The target was thioredoxin from Thermus: MYVYRVLQAALLSLLALAWAQADFGRWYPYSEALALGERWGRMVVVYFHSPACPYCDQMNTFVLSDPRVEALLRERYVVASVNTYTPEGQALARRYRVPGTPTFVFLALRKGAWEEVGRIFGSRPRTEFLAELQKMCAKGGACE

The starting design was a minibinder of 68 residues: SDAEVVELFREYFRRNPEHARTIGLDDDADEQLARATPGELETLLRLANSPEAGKFFDAPFLRELAAR

The site combined a largely nonpolar patch with a polar edge. Target residues P54, Y55 and F62 offered rings for side chains to rest against, interspersed with D57, Q58 and T61, while a separate stretch around R126 and T127 offered charge and hydrogen bonds. The binder met the patch mainly with its fourth helix and the loop after it, and met the edge mainly with the loop after its second helix.

All structures and binding outcomes described here were computed by a model, and none was measured. Each mutant was made from the baseline, meaning the best design up to that point, and was compared with it.

## Mutant 1: positions 25 and 39

The binder was changed from L to H at position 25 and from G to M at position 39. Its loop residue L25 had rested against target F62, while G39 in helix 4 had only grazed target T61. The pair was predicted to impair binding and was dropped. The model could not place the mutant reliably, but a polar histidine may have suited the phenyl ring less well than leucine.

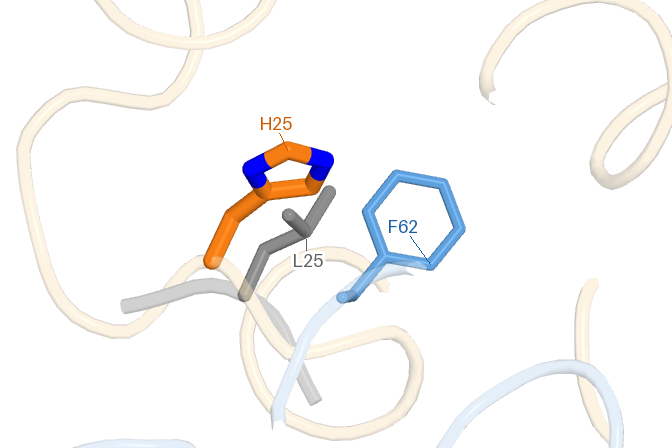
L to H at binder position 25 with target F62, showing the old side chain in gray, the new one in orange and the target in blue. Each close-up shows one of several predicted models, with close polar atoms joined by dashes; the text counts only contacts that most of the models share.

## Mutant 2: positions 44 and 47

Helix 4 received two changes, L to I at position 44 and L to F at position 47. These leucines had touched target F62 and P54, respectively. The model rated the mutant far less likely to bind, so the baseline stood. No dependable bound structure emerged. Since both replacements were hydrophobic, shape probably mattered at one or both positions.

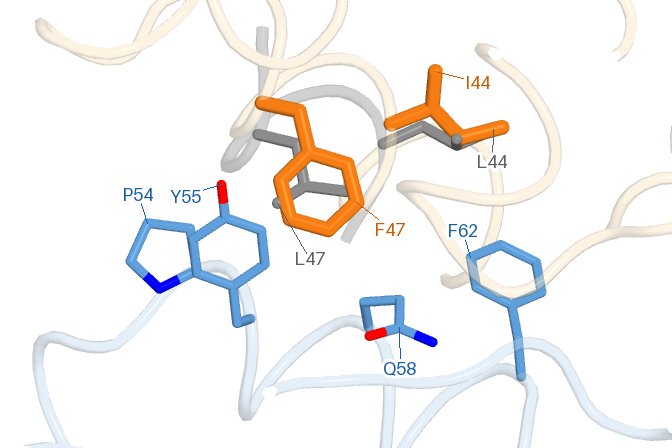
L to I at position 44 and L to F at position 47, with target P54, Y55, Q58 and F62.

## Mutant 3: positions 40 and 44

E to D at position 40 was combined with L to A at position 44. Binder E40 had lain against target T61 and F62, and binder L44 against the same phenylalanine. The changes were expected to hurt and were not kept. The new contacts were uncertain, although shortening both side chains could have left the target ring less covered.

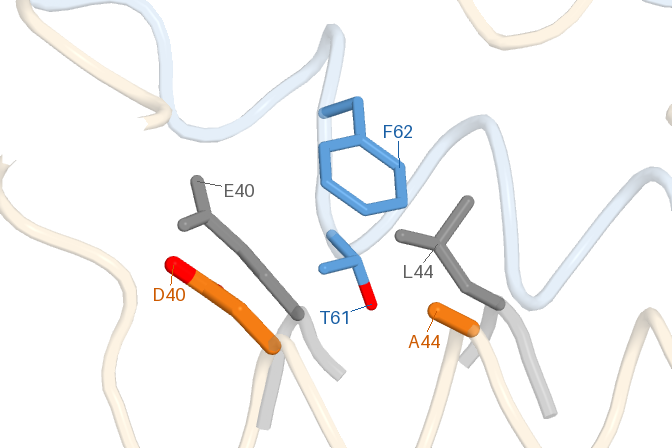
E to D at position 40 and L to A at position 44, with target T61 and F62.

## Mutant 4: positions 28 and 47

This mutant carried D to S at position 28 and L to H at position 47. The loop aspartate had formed a salt bridge with target R126, and the leucine had met target P54. Predicted affinity fell, and the baseline was retained. Without a trustworthy structure, either the lost charge or a polar ring beside the proline remained a plausible cause.

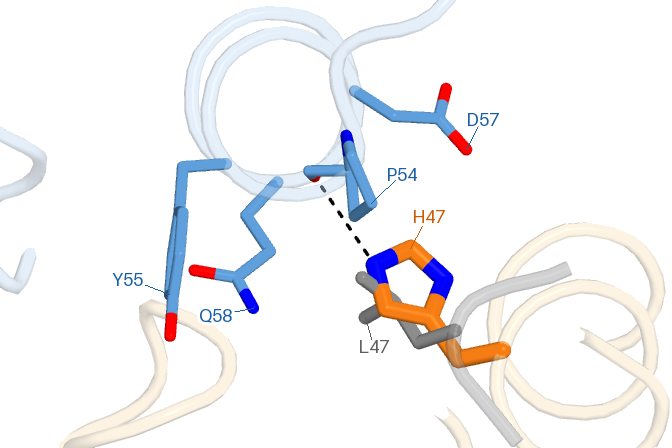
L to H at position 47, with target P54, Y55, D57 and Q58.

## Mutant 5: positions 24 and 55

Two binder loops were altered, by G to K at position 24 and K to R at position 55. The glycine had shared a backbone-to-backbone hydrogen bond with target R126, and the lysine had leaned on target Y55. By the model, binding became less likely, and both changes were discarded. The mutant's placement was unresolved. Glycine permits backbone angles that other residues resist, so replacing it may have strained its loop.

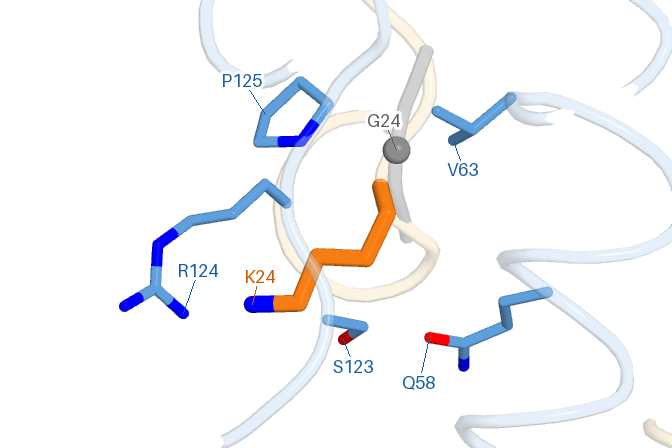
G to K at position 24, with target Q58, V63, S123, R124 and P125.

## Mutant 6: positions 50 and 56

The changes were S to K at position 50 and F to A at position 56, in the loop after helix 4. The serine had touched target P54, and the phenylalanine target Y55. Together they were expected to reduce affinity greatly, and neither was kept. No reliable contacts could be assigned, but loss of packing between two aromatic rings was a reasonable suspect.

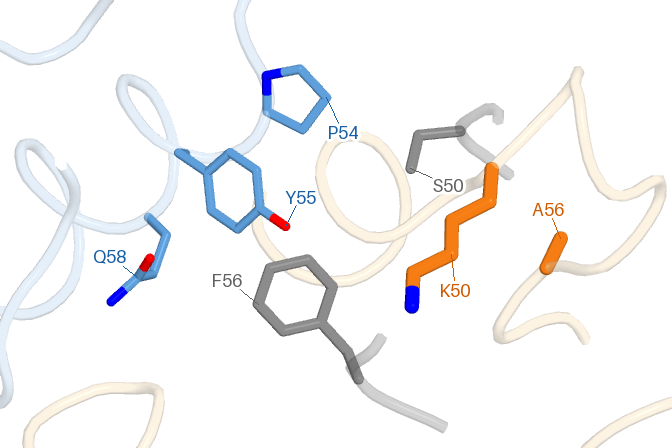
S to K at position 50 and F to A at position 56, overlaid on the baseline pose, with target P54, Y55 and Q58.

## Mutant 7: positions 26 and 40

D to L at position 26 accompanied E to S at position 40. Binder D26, in a loop, had hydrogen-bonded to target T127, while binder E40 had covered target T61 and F62. The pair was predicted to impair binding severely and was set aside. Its bound arrangement was unclear. Leucine's side chain cannot hydrogen-bond and serine offers little packing surface, so either could have contributed.

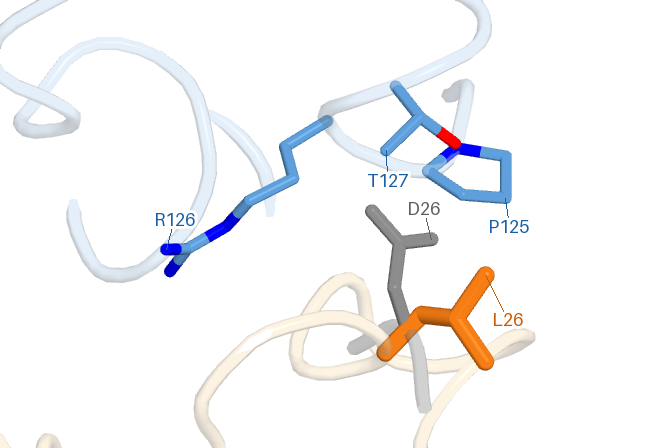
D to L at position 26, with target P125, R126 and T127.

## Mutant 8: positions 26 and 44

Here the changes were D to Y at position 26 and L to K at position 44, replacing partners of target T127 and F62, respectively. A large loss of affinity was predicted, leaving the baseline in place. The model did not settle on a complex. Tyrosine may have been too bulky for the loop, and lysine would have brought a charge to a nonpolar contact.

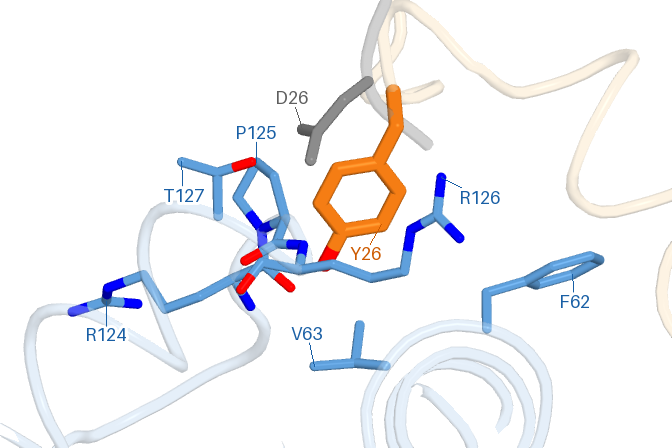
D to Y at position 26, overlaid on the baseline pose, with target F62, V63, R124, P125, R126 and T127.

## Mutant 9: positions 43 and 47

Helix 4 was changed from T to K at position 43 and from L to N at position 47. The threonine had nestled among target D57, T61 and F62, hydrogen-bonding to T61, and the leucine had contacted target P54. The combination was expected to hurt and was dropped. Although its geometry was uncertain, lysine may have fitted poorly in threonine's space, and asparagine offered less nonpolar surface than leucine.

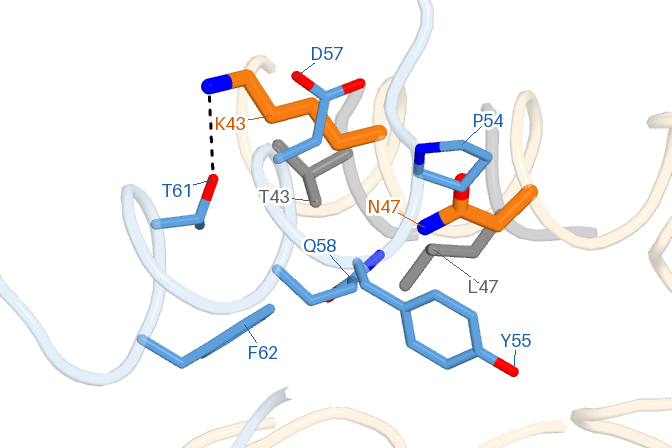
T to K at position 43 and L to N at position 47, with target P54, Y55, D57, Q58, T61 and F62.

## Mutant 10: positions 46 and 56

R to L at position 46 was paired with F to V at position 56. Binder R46, in helix 4, had made a salt bridge with target D57, and binder F56 had met target Y55. The mutant was much less likely to bind, by the model, and the baseline held. It could not be positioned with confidence, perhaps because it lacked both a charge pair and an aromatic contact.

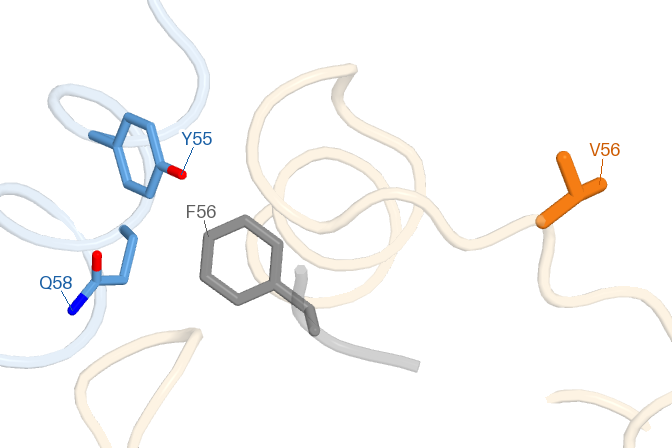
F to V at position 56, overlaid on the baseline pose, with target Y55 and Q58.

## Mutant 11: positions 23 and 56

This mutant combined I to F at position 23 with F to A at position 56. The isoleucine, in helix 2, had hydrogen-bonded through its backbone to target Q58, and the phenylalanine had rested on target Y55. The changes were expected to reduce affinity and were not adopted. No clear structure resulted, but losing the ring at binder position 56 was again a possible cause.

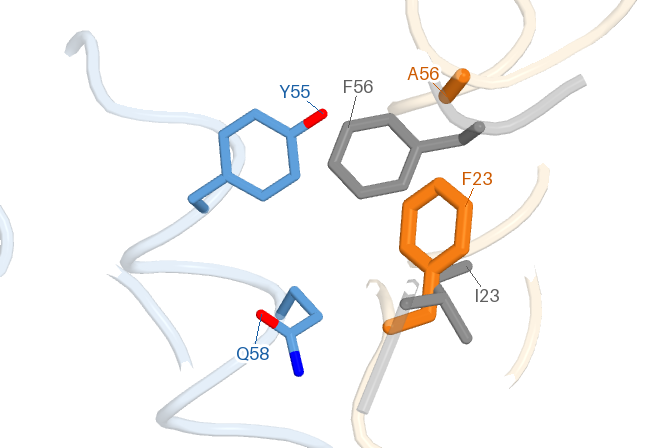
I to F at position 23 and F to A at position 56, with target Y55 and Q58.

## Mutant 12: positions 44 and 46

L to N at position 44 came with R to I at position 46. The leucine had packed against target F62, and the arginine had paired with target D57. The model predicted strongly impaired binding, so the starting design remained the baseline. New contacts could not be trusted. The chemistry suggested two mismatches, a polar amide facing a phenyl ring and a hydrocarbon facing a carboxylate.

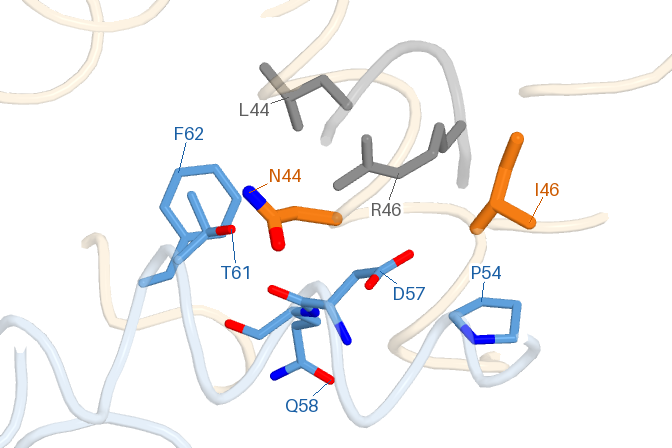
L to N at position 44 and R to I at position 46, overlaid on the baseline pose, with target P54, D57, Q58, T61 and F62.

## Mutant 13: positions 40 and 52

Two binder glutamates were replaced, by E to Q at position 40 and E to A at position 52. The first had lain against target T61 and F62, while the second, in a loop, had only brushed target P54 and Y55. The pair was expected to enhance affinity greatly, and this mutant became the baseline.

Binder Q40 preserved the packing, and binder A52 settled against target P54 and Y55. Binder T22 gained a backbone hydrogen bond to target Q58, which binder F56 now also touched. Binder D26 gained packing against target R126 but lost its hydrogen bond to target T127, and binder D28 lost its salt bridge. Removing negative charge beside a largely nonpolar patch may have made burial easier, with glutamine retaining a reach that aspartate and serine lacked. Neither change was tested alone.

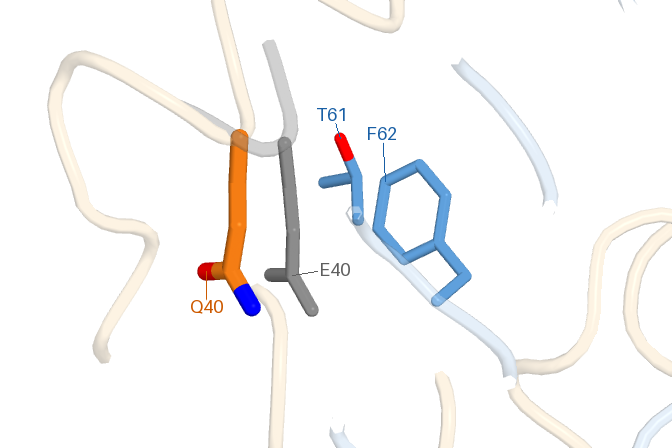
E to Q at position 40, with target T61 and F62.

## Mutant 14: positions 26 and 47

The changes were D to E at position 26 and L to E at position 47. In the new baseline, the aspartate had formed a salt bridge with target R68 and touched target R126, while the leucine had met target P54 and Q58. The pair was expected to hurt badly and was discarded. The complex was poorly defined, but burying a carboxylate against proline could have been costly, as could lengthening the loop's acid.

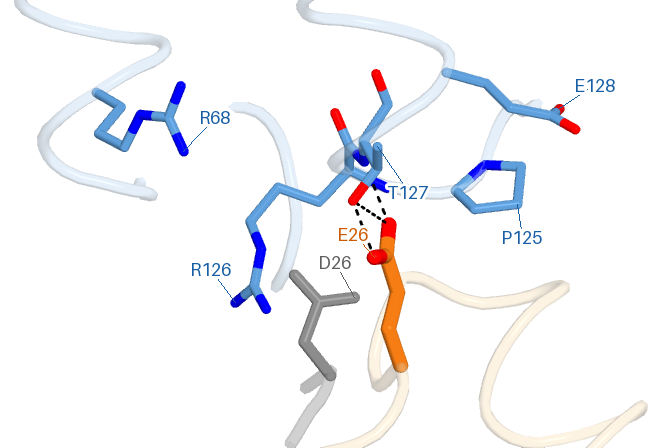
D to E at position 26, with target R68, P125, R126, T127 and E128.

## Mutant 15: positions 23 and 36

I to L at position 23 was joined by A to L at position 36. The isoleucine had touched target F62 and bonded through its backbone to target Q58, whereas the loop alanine had made no lasting target contact. The changes were predicted to improve binding, and both entered the baseline.

Binder L23 kept both interactions, and binder L36 just reached target F62. Binder R21 gained packing against target P125 and a salt bridge with target E128, and the backbone hydrogen bond from binder G24 to target R126 now went to that residue's backbone. Binder T22 lost its bond to target Q58, and binder L25 left target F62. Leucine's different branching may have repositioned helix 2 and its loop, although the effects of the two changes could not be separated.

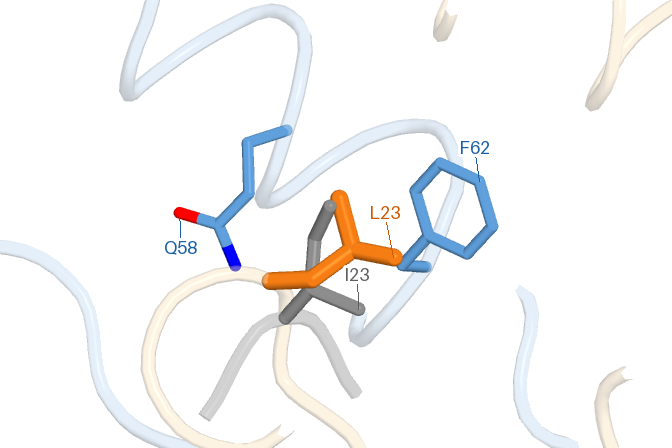
I to L at position 23, with target Q58 and F62.

## Mutant 16: positions 46 and 47

Helix 4 received R to Y at position 46 and L to Y at position 47. The arginine had paired with target D57, and the leucine had covered target P54. Binding became far less likely, by the model, and the baseline was unchanged. No convincing placement was found. The tyrosines could not supply the salt bridge and may also have crowded the interface.

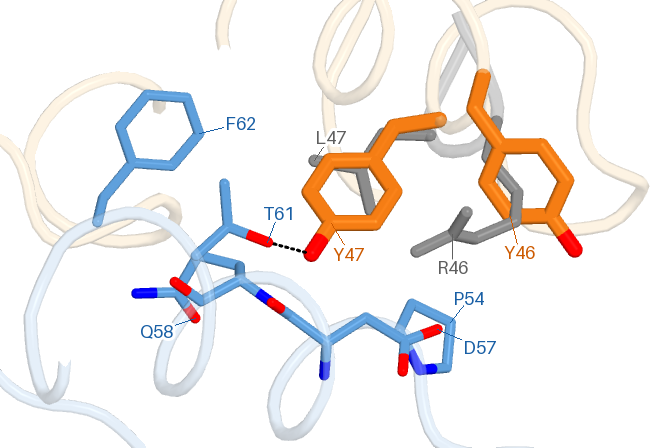
R to Y at position 46 and L to Y at position 47, with target P54, D57, Q58, T61 and F62.

## Mutant 17: positions 27 and 56

D to L at position 27 was combined with F to Y at position 56. The loop aspartate had made a salt bridge with target R68 and touched target T127, while the phenylalanine had contacted target Y55 and Q58. The pair was expected to reduce affinity and was not kept.

Binder L27 made no persistent contact, and binder Y56 hydrogen-bonded to and touched target Q58 but left target Y55. Contacts appeared elsewhere, including a hydrogen bond from binder K55 to target S123, while binder residues 24 to 26 lost contacts with target P125 and R126. The gains apparently did not repay the lost salt bridge and packing.

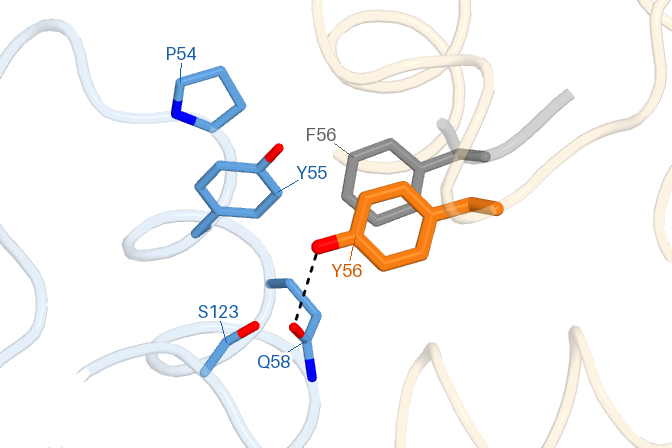
F to Y at position 56, with target P54, Y55, Q58 and S123.

## Mutant 18: positions 23 and 55

This mutant carried L to F at position 23 and K to A at position 55. The leucine had touched target F62 and made a backbone hydrogen bond to target Q58, and the lysine had lain against target Y55. The changes were predicted to impair binding sharply, and both were dropped.

Binder F23 packed against target Q58 and F62 without that hydrogen bond, although binder T22 gained one, and binder A55 scarcely reached target Y55. Binder G24 changed its bonding to target R126, while binder L25 and D26 lost packing against target R126 and P125, respectively. The larger ring may have displaced the loop while alanine left the target tyrosine exposed.

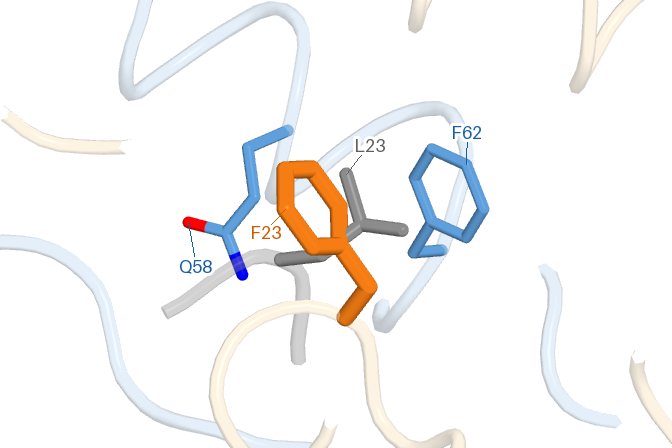
L to F at position 23, with target Q58 and F62.

## The resulting design

The best design overall was mutant 15: SDAEVVELFREYFRRNPEHARTLGLDDDADEQLARLTPGQLETLLRLANSPAAGKFFDAPFLRELAAR

It carried I to L at position 23, A to L at position 36, E to Q at position 40 and E to A at position 52. By the model, it was far more likely to bind than the starting design, and its interface was predicted with confidence.

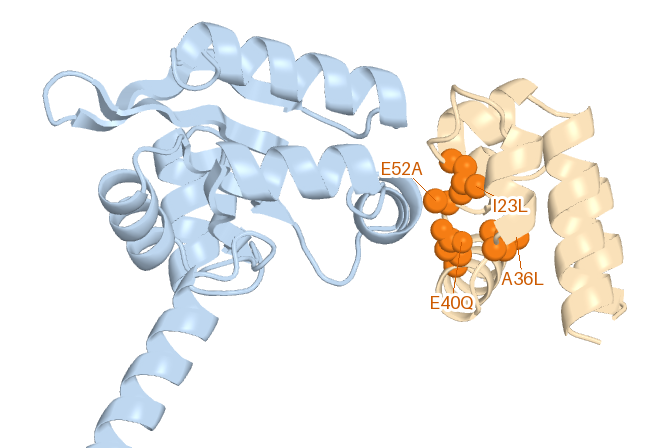
The whole final complex, with the target in pale blue, the binder in pale orange and the side chains that differ from the start as orange spheres.

Because changes came in pairs, preferences at single positions remained inferences. Over the target's P54, Y55, T61 and F62, the predictions favored closely fitted, mostly uncharged binder residues: leucines at 23, 44 and 47, glutamine at 40, threonine at 43, a small alanine at 52 and phenylalanine at 56, with K55 also lying against the target tyrosine. Around this patch they favored complementary charges, with binder R46, D27 and R21 facing target D57, R68 and E128, respectively. Binder G24, D26 and Q32 supplied hydrogen bonds to target R126 and T127.

The predictions disfavored mutants that shortened the packing side chains at binder positions 40, 44 or 56, put polar or charged groups at 44 or 47, introduced aromatic rings at 23 or 47, or replaced G24, D26 or R46.